Side-chain swaps in a minibinder against a microcin J25-processing protein

The target is the microcin J25-processing protein McjB C-terminal domain-containing protein from Acinetobacter.

Target sequence: MIGLEKLNKDVAYFMDAFFKVAKDGFNFDLLNDFPIACCKFSSMLLARFLIEKQRYDATDLLIVMGQCKKDHLQLHLWLEFQGTICDITAGQFEDAPKNVIISNQSSWHSRFHIVEKTFPIISFDEYWGNFDEPVLEQDYQLIVSHIGRYSTIPILGDKNKKKNDFC

Starting minibinder sequence: MRERVKELFKRVKERAKELSEKAGDLRVTIHPKSKPDDERAEEAFERILEILKSPDPREAIREIKRLANKVGFLEPIVI

Predicted complex (target, then binder):
Amino acid sequence: MIGLEKLNKDVAYFMDAFFKVAKDGFNFDLLNDFPIACCKFSSMLLARFLIEKQRYDATDLLIVMGQCKKDHLQLHLWLEFQGTICDITAGQFEDAPKNVIISNQSSWHSRFHIVEKTFPIISFDEYWGNFDEPVLEQDYQLIVSHIGRYSTIPILGDKNKKKNDFC
Amino acid sequence: MRERVKELFKRVKERAKELSEKAGDLRVTIHPKSKPDDERAEEAFERILEILKSPDPREAIREIKRLANKVGFLEPIVI
């Protein structure tokens, strides 16, 4: 059972790996300006990480699309886990209380009408940068290449996994 | 994808960034979500470049969203 404390740790683990990517090192150029204008794609990357590497149940995760109540042109997307908001790009907004918001009660998010919740798409084979490369898939693999062994728990023999397996 | 289409897409990205700077609270980026044939891509990007000349950033964003919905292979992201 995954609680708020584990969700916070796993998101932090993802973000640590994300920021280990060198300056301008992302193949999807949008990600090089994180957190600006990459709310959808960064949420998709996070969702895939949580499902594939941290063994979250995919049916517990939703990509949420919000439309700003005061400006209907402004859309913002974030991840939701079992009703808990997991917004890793809130920091692009000047008035956000934090750069990353993980909360089951976020008053800041009440500024949005929820217009859609969809299960995350985690196959990235069709996302192309410059129309000739699967840049989102490439960047996911780049991020996970910076992941250390997060889930090493002594009870499960995780020290042997560190010797034999490194994410 | 041919060099012409790649050059147009580079220009679209540059102009969208300039428009975002003028729009203040809004930022628009334009991204492929599937691979079109070269003729469809060229036509769409030339139309977007014309839209991006608008003195009204918010109307330009609306027109880009309409165009992206019509053509199906682009995803504008507006923050």
């Amino acid at each position: 059972m995954i609680g708020l404390e584990k969700l916070n740790k796993d998101v932090a683990y993802f973000m640590d790996a994300f920021f280990k990517v060198a300056k301008d090192g992302f193949n999807f150029d949008l990600l090089n300006d994180f957190p600006i204008a990459c709310c959808k794609f960064s949420s998709m990357l996070l969702a895939r990480f949580l499902i594939e590497k941290q063994r979250y149940d995919a049916t517990d995760l939703l990509i949420v699309m919000g439309q700003c109540k005061k400006d209907h042109l402004q859309l913002h997307l974030w991840l939701e886990f079992q009703g808990t908001i997991c917004d890793i790009t809130a920091g692009q907004f000047e008035d956000a209380p934090k750069n990353v918001i993980i909360s089951n009660q976020s008053s800041w998010h009440s500024r949005f009408h929820i217009v859609e919740k969809t299960f995350p798409i985690i196959s990235f084979d069709e996302y192309w940068g410059n129309f000739d490369e699967p840049v989102l898939e490439q960047d996911y693999q780049l991020i996970v290449s910076h992941i250390g062994r997060y889930s090493t728990i002594p009870i499960l023999g995780d020290k042997n996994k560190k010797k034999n397996d490194f994410c | 994808m041919r060099e012409r289409v790649k050059e147009l897409f580079k220009r679209v990205k540059e102009r969208a960034k300039e428009l975002s700077e003028k729009a203040g609270d809004l930022r628009v980026t334009i991204h492929p979500k599937s691979k079109p044939d070269d003729e469809r891509a060229e036509e769409a990007f030339e139309r977007i470049l014309e839209i991006l000349k608008s003195p009204d950033p918010r109307e330009a964003i609306r027109e880009i969203k309409r165009l992206a919905n019509k053509v199906g292979f682009l995803e504008p992201i507006v923050i």

All structures and binding effects described here are computed predictions, and none has been measured.

The first mutant is Glu46Lys, which reverses a charge in the binder's second helix, where Glu46 makes no steady contact with the target. Predicted affinity is essentially unchanged. The lysine finds no lasting partner either, which probably explains why the charge matters so little. The starting design remains the reference, the best design so far, on which each mutant is built and against which it is judged.

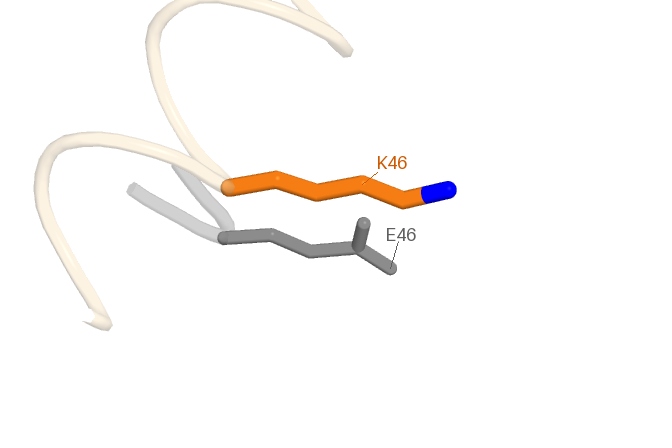
The Glu46Lys site, with the old side chain in gray and the new one in orange; target residues, blue in the close-ups, are too distant to appear here. Each close-up shows one of several predicted models, with close polar atoms joined by dashes; the text follows the consensus of the predictions, so the two can differ.

Arg58Pro+Arg62Met changes the binder's third helix. Both arginines lie against target Leu73, and Arg58 also forms a salt bridge with target Asp71. This mutant is expected to be a much weaker binder, and its position on the target cannot be modelled with confidence. Losing the charge pair could be responsible, as could putting proline, which lacks a backbone NH, into a helix. The two swaps cannot be judged separately.

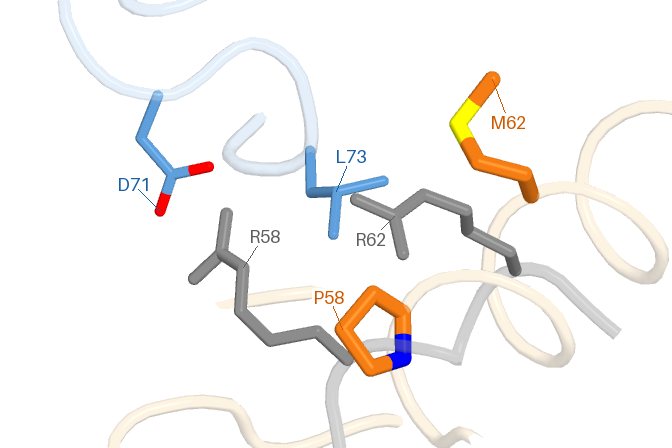
Arg58Pro+Arg62Met beside target Asp71 and Leu73.

Ile77Phe enlarges a residue in the binder's C-terminal loop that rests on target Phe41. Predicted affinity stays about level, so the reference stands. The ring reaches target Cys39 and Lys40 as well as Phe41, but binder Leu26 loses touch with target Leu73. The gain and the loss may cancel.

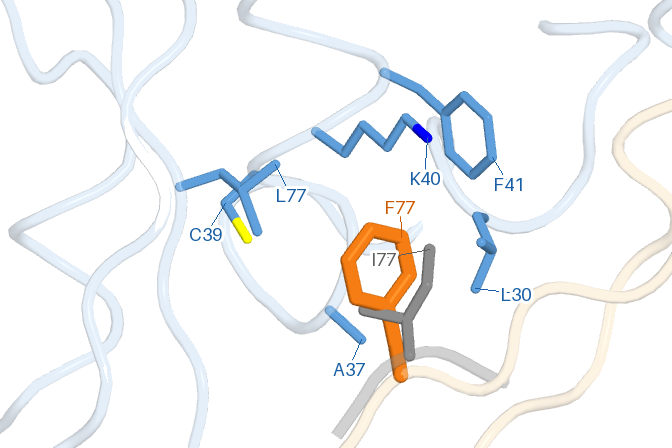
Ile77Phe with nearby target residues, including Cys39, Lys40 and Phe41.

In the binder's first helix, Phe9Leu replaces a ring that contacts target Asn130 and Phe131. The mutant performs much like the reference in silico and is not kept. Leucine gives up Asn130 but still meets Phe131, suggesting that this hydrophobic contact does not require an aromatic side chain.

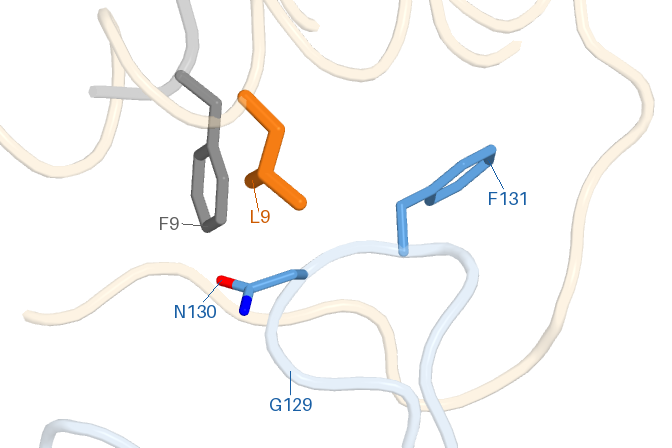
Phe9Leu next to target Gly129, Asn130 and Phe131.

Glu75Asp shortens an acidic residue in the binder's C-terminal loop, which lies along target Lys40 and forms a salt bridge with it. The swap is computed to be neutral, and Glu75 stays. Aspartate preserves both the packing and the bridge, so the loop can apparently accommodate the shorter reach.

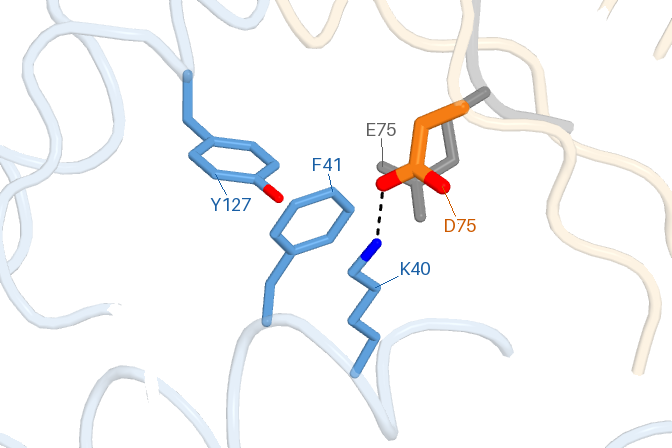
Glu75Asp near target Lys40, Phe41 and Tyr127.

Lys6Phe+Arg58Glu alters the binder's first and third helices. Lys6 packs and pairs with target Asp132, while Arg58 pairs with target Asp71 and touches Leu73. Predicted affinity decreases sharply, and no reliable bound arrangement emerges. Neither new residue can form the old salt bridge, and glutamate could repel Asp71, although the share due to each swap is unknown.

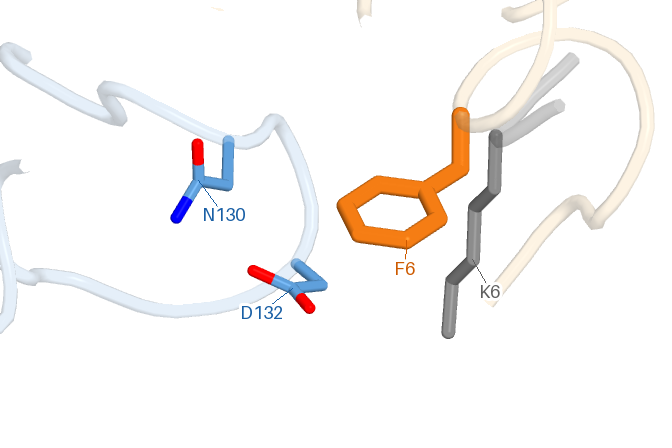
The Lys6Phe swap with target Asn130 and Asp132.

Lys65Arg keeps a positive charge in the binder's third helix, where the lysine only grazes target Leu73 and Leu75. Predicted affinity increases, and this mutant becomes the reference. Arginine hydrogen-bonds to the backbone of Leu73 and settles against Leu75. Its longer reach and broad guanidinium group probably make this possible. The gain comes even though binder Asp25 loses a backbone hydrogen bond to target Gln74 and binder Ile77 leaves target Phe41.

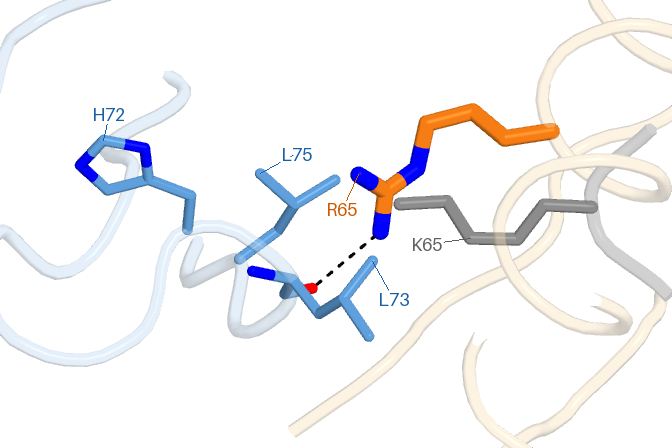
Lys65Arg alongside target His72, Leu73 and Leu75.

Lys35Arg+Arg58Ser combines a swap in the loop after the binder's first helix, where Lys35 rests on target Trp128, with one at the arginine that contacts target Asp71 and Leu73. The pair underperforms in silico and is set aside. Arg35 moves to target Asp132, packing there and hydrogen-bonding to its backbone, while Ser58 has no salt bridge and scarcely reaches Leu73. The new bond may not repay the losses at Asp71 and Trp128.

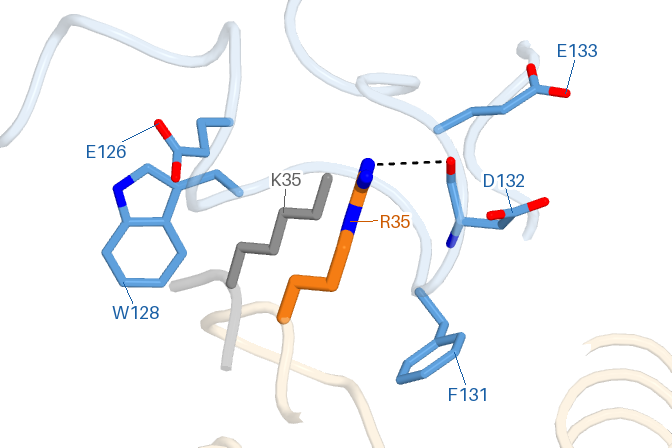
The Lys35Arg swap among target residues including Trp128, Phe131 and Asp132.

Lys33Val+Lys35Trp makes that same binder loop more hydrophobic. Lys33 lies against target Tyr127, and Lys35 against target Trp128. Predicted affinity is lower, so both lysines stay. Val33 retains Tyr127, Trp35 contacts target Phe131 instead of Trp128, and binder Ile77 returns to target Phe41. These contacts do not clearly explain the decline, though this mutant, like the previous one, gives up the contact between position 35 and Trp128.

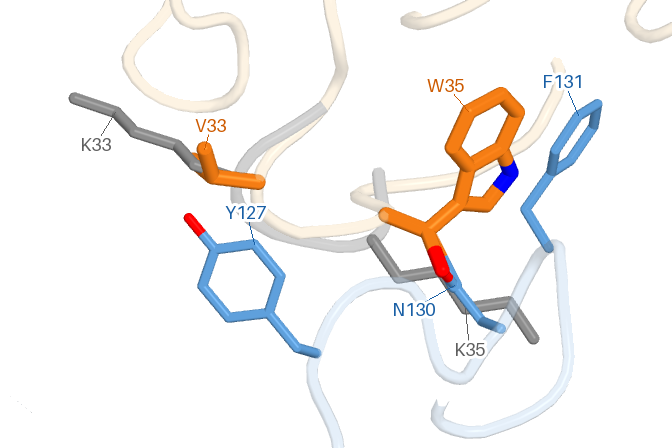
Lys33Val+Lys35Trp near target Tyr127, Asn130 and Phe131, with the old binder superimposed on the new pose.

His31Val+Ser34Gly also falls in this loop. Binder His31 contacts target Phe28 and Leu30, while Ser34 only brushes target Glu126 and Tyr127. The combination is computed to be favorable and is carried forward as the reference. Val31 sits against target Phe28 and Phe41, and Gly34 makes a backbone-to-backbone hydrogen bond with Glu126. Elsewhere, binder Glu75 trades its packing on target Lys40 for Tyr127, and binder Ala41 leaves target Phe131. Valine may suit the aromatic patch, and glycine's flexibility may let the backbone approach, but neither swap can be credited alone.

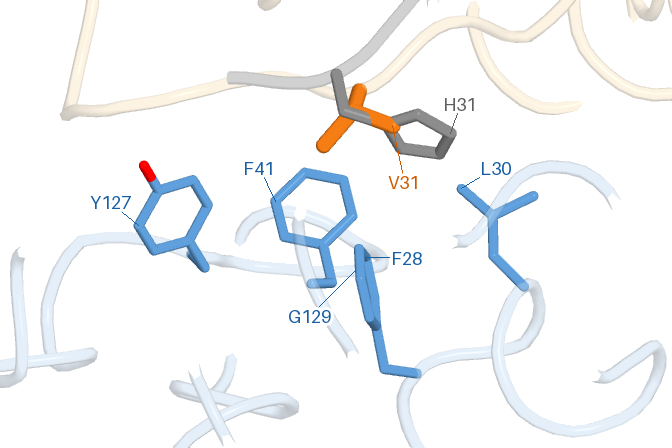
The His31Val swap among target residues including Phe28, Leu30, Phe41 and Tyr127.

Leu26Tyr, earlier in the loop, replaces a binder side chain that lies against target Leu73 and Gln74. It is expected to be a weaker binder and is dropped. Tyrosine keeps Leu73, leaves Gln74, and both touches and hydrogen-bonds to target Asp71, while binder Phe9 regains target Asn130. Leucine may simply fit better, or tyrosine may compete with binder Arg58 for Asp71. An added hydrogen bond does not guarantee a predicted gain.

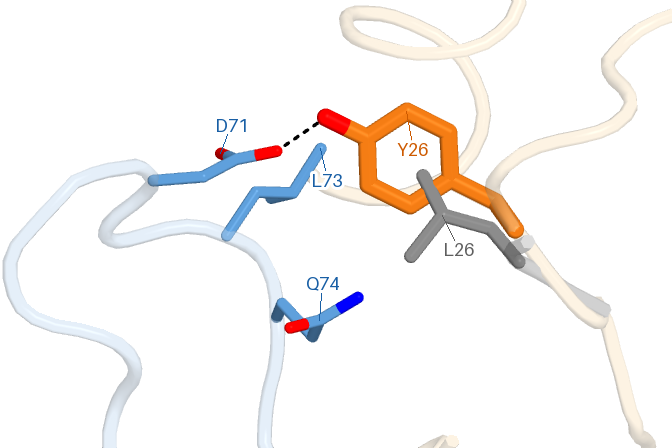
Leu26Tyr with target Asp71, Leu73 and Gln74.

Val31Ser puts a small polar residue where the binder's valine meets target Phe28 and Phe41. Predicted affinity hardly moves, and valine is retained. Serine touches only Phe41, while binder Phe9 picks up target Asn130 and binder Glu75 packs against target Lys40 again. Hydrophobicity thus seems dispensable at position 31, hinting that the earlier gain came from a smaller side chain here or from Gly34.

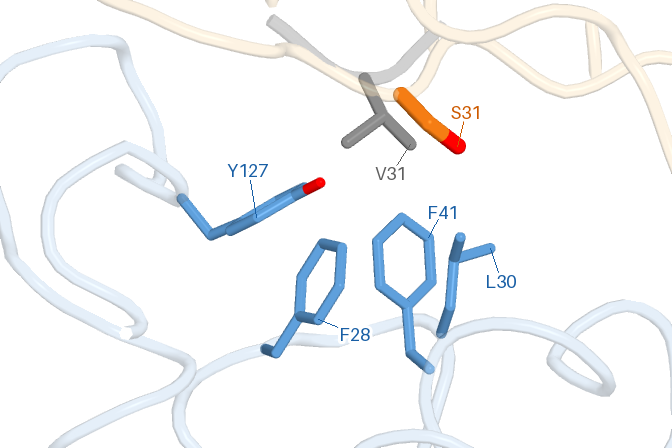
Val31Ser near target Phe28, Leu30, Phe41 and Tyr127.

Glu75Pro replaces a binder residue that now forms a salt bridge with target Lys40, lies against target Phe41 and Tyr127, and hydrogen-bonds to Tyr127. The swap is computed to be strongly unfavorable. Proline makes only marginal contact with Lys40, and binder Val78 comes away from target Leu75. Binder Arg2 gains a salt bridge with target Asp132 and binder Lys6 packs there, apparently without compensating. Since aspartate was tolerated earlier, the acidic group probably matters, though proline may also distort the loop.

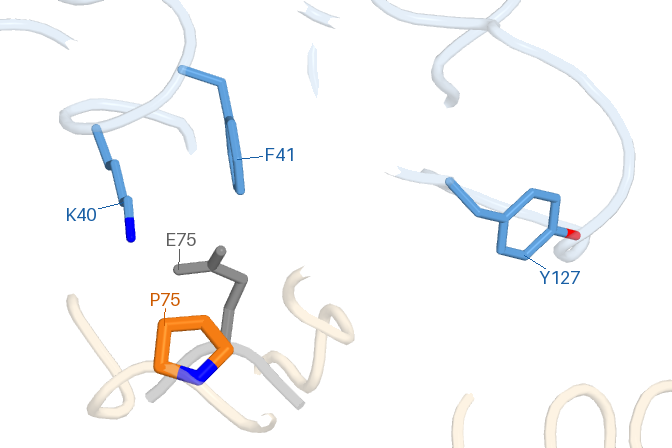
Glu75Pro beside target Lys40, Phe41 and Tyr127.

Arg58Lys conserves the charge of the third-helix binder residue that pairs with target Asp71 and rests on target Leu73. Predicted affinity decreases, so arginine stays. Lysine keeps both interactions, and the contacts alone do not account for the result. Arginine's flat guanidinium may engage the carboxylate with better geometry. Because this swap stands alone, it indicates that positive charge is not all this position needs.

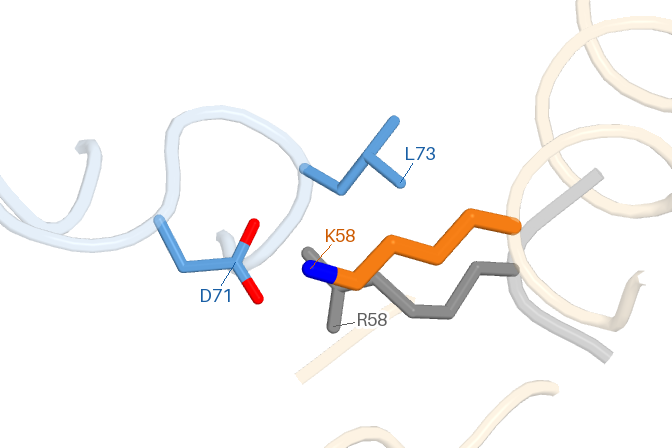
Arg58Lys with target Asp71 and Leu73.

Pro32Val changes a binder loop residue that sits against target Phe131. The mutant outperforms the reference in silico and takes its place. Valine contacts the same ring, so no new partner explains the gain. Its branched side chain may fit more snugly, or removing proline's constraint may let the loop settle.

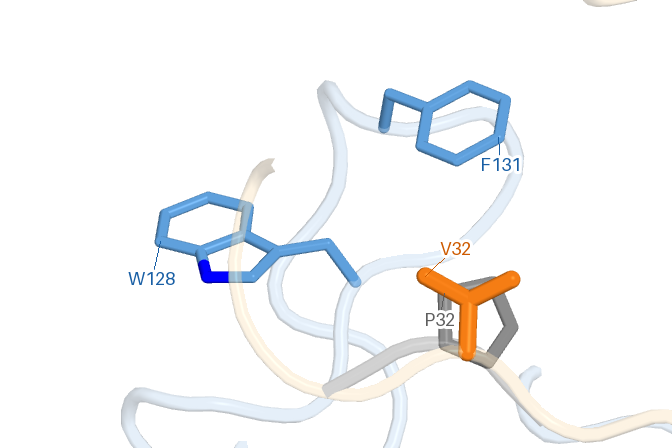
Pro32Val next to target Trp128 and Phe131.

Ile61Pro lies in the binder's third helix, where the isoleucine has only glancing contact with target Leu73. Predicted affinity is far lower. Proline is just as peripheral, but binder Val78 loses target Leu75, and binder Ile79 loses a backbone hydrogen bond to target Gln92. These distant losses suggest that proline disturbs the helix and, through it, the placement of the binder's tail.

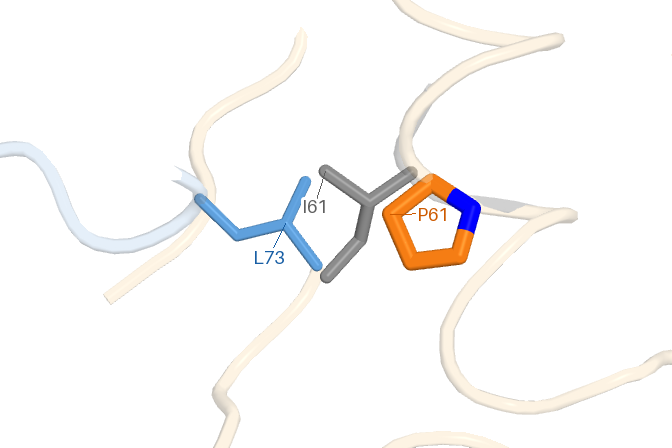
Ile61Pro near target Leu73.

Phe9Met+Arg65Met changes the binder's first and third helices. Phe9 contacts target Phe131, while Arg65 hydrogen-bonds to the backbone of target Leu73 and lies against Leu75. The mutant underperforms badly in silico. Met9 still meets Phe131, but Met65 loses the hydrogen bond and Leu75, barely reaching Leu73. Binder Asp25, Ile77 and Val78 gain contacts, while binder Arg27 leaves target Ala37 and binder Glu75 stops packing on target Phe41 and Tyr127. Given the earlier single swaps at these positions, losing Arg65 is the likelier cause, though it is not isolated here.

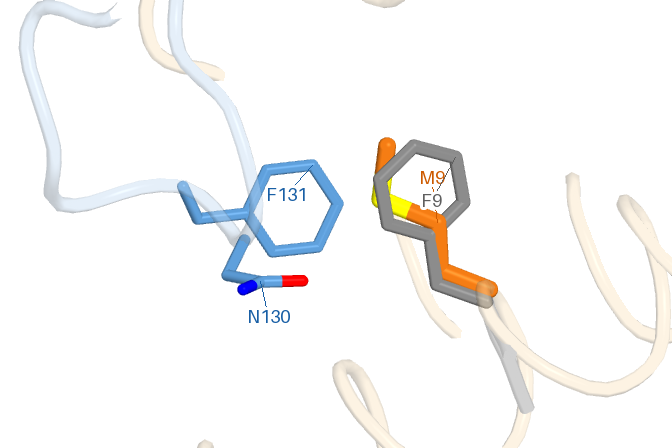
The Phe9Met swap beside target Asn130 and Phe131.

Val31Phe+Arg58Tyr introduces aromatic rings in the binder's loop and third helix. Val31 nestles against target Phe28, Phe41 and Tyr127, and Arg58 contacts target Asp71 and Leu73. Predicted affinity drops steeply, and the model cannot place the mutant convincingly. Phenylalanine may crowd a site that accepts valine and serine, and tyrosine cannot form the salt bridge. Either or both could be responsible.

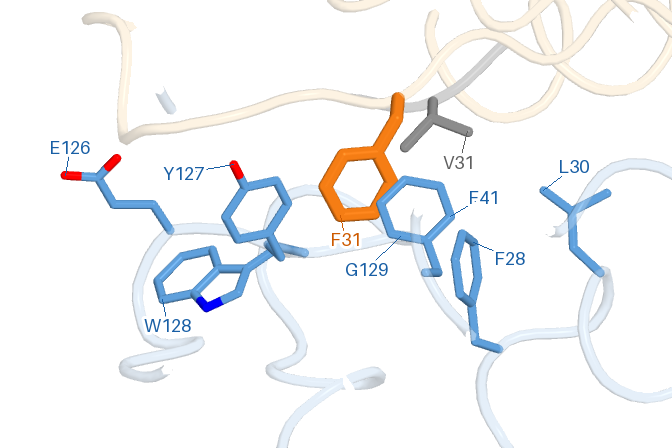
The Val31Phe swap surrounded by target residues including Phe28, Phe41 and Tyr127.

The best design overall carries His31Val+Pro32Val+Ser34Gly+Lys65Arg. It is expected to be a much stronger binder than the starting design, and its interface is modelled with confidence.

Final minibinder sequence: MRERVKELFKRVKERAKELSEKAGDLRVTIVVKGKPDDERAEEAFERILEILKSPDPREAIREIRRLANKVGFLEPIVI

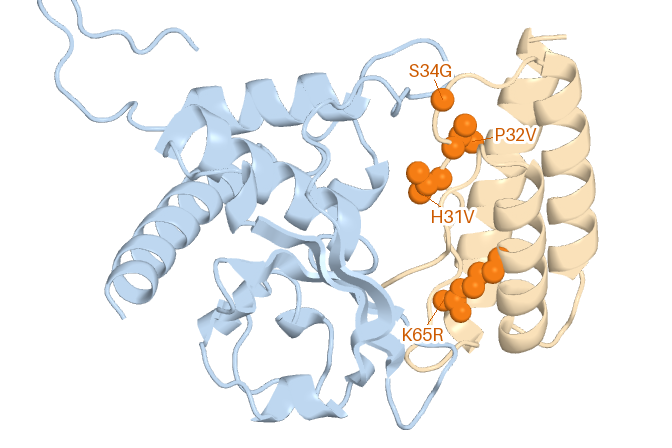
The whole final complex, with the target in pale blue, the binder in pale orange and the side chains that differ from the start as orange spheres.

Around target Asp71, Leu73 and Leu75, the predictions favor a binder with arginine at 58 for the salt bridge, arginine at 65 for the backbone hydrogen bond, and leucine over tyrosine at 26. At target Lys40 they favor an acidic residue at binder position 75, followed by a hydrophobic tail in which Val78 packs against target Cys39, Leu75 and Leu77, and Ile79 makes backbone hydrogen bonds.

The target's aromatic residues carry much of the remaining interface. The predictions favor a small side chain at binder position 31 beside target Phe41, and valine at 32 and phenylalanine or leucine at 9 against target Phe131. The best design also uses Gly34 to reach the backbone of target Glu126, Lys35 to cover target Trp128, and Lys6 and Lys13 to pair with target Asp132 and Asp29.

The predictions argue against proline in the binder's third helix or at 75, and against replacing Arg58, even with lysine. Replacing Arg65 or Lys35, or putting a bulky ring at 31, also looks risky, though that evidence comes only from paired swaps.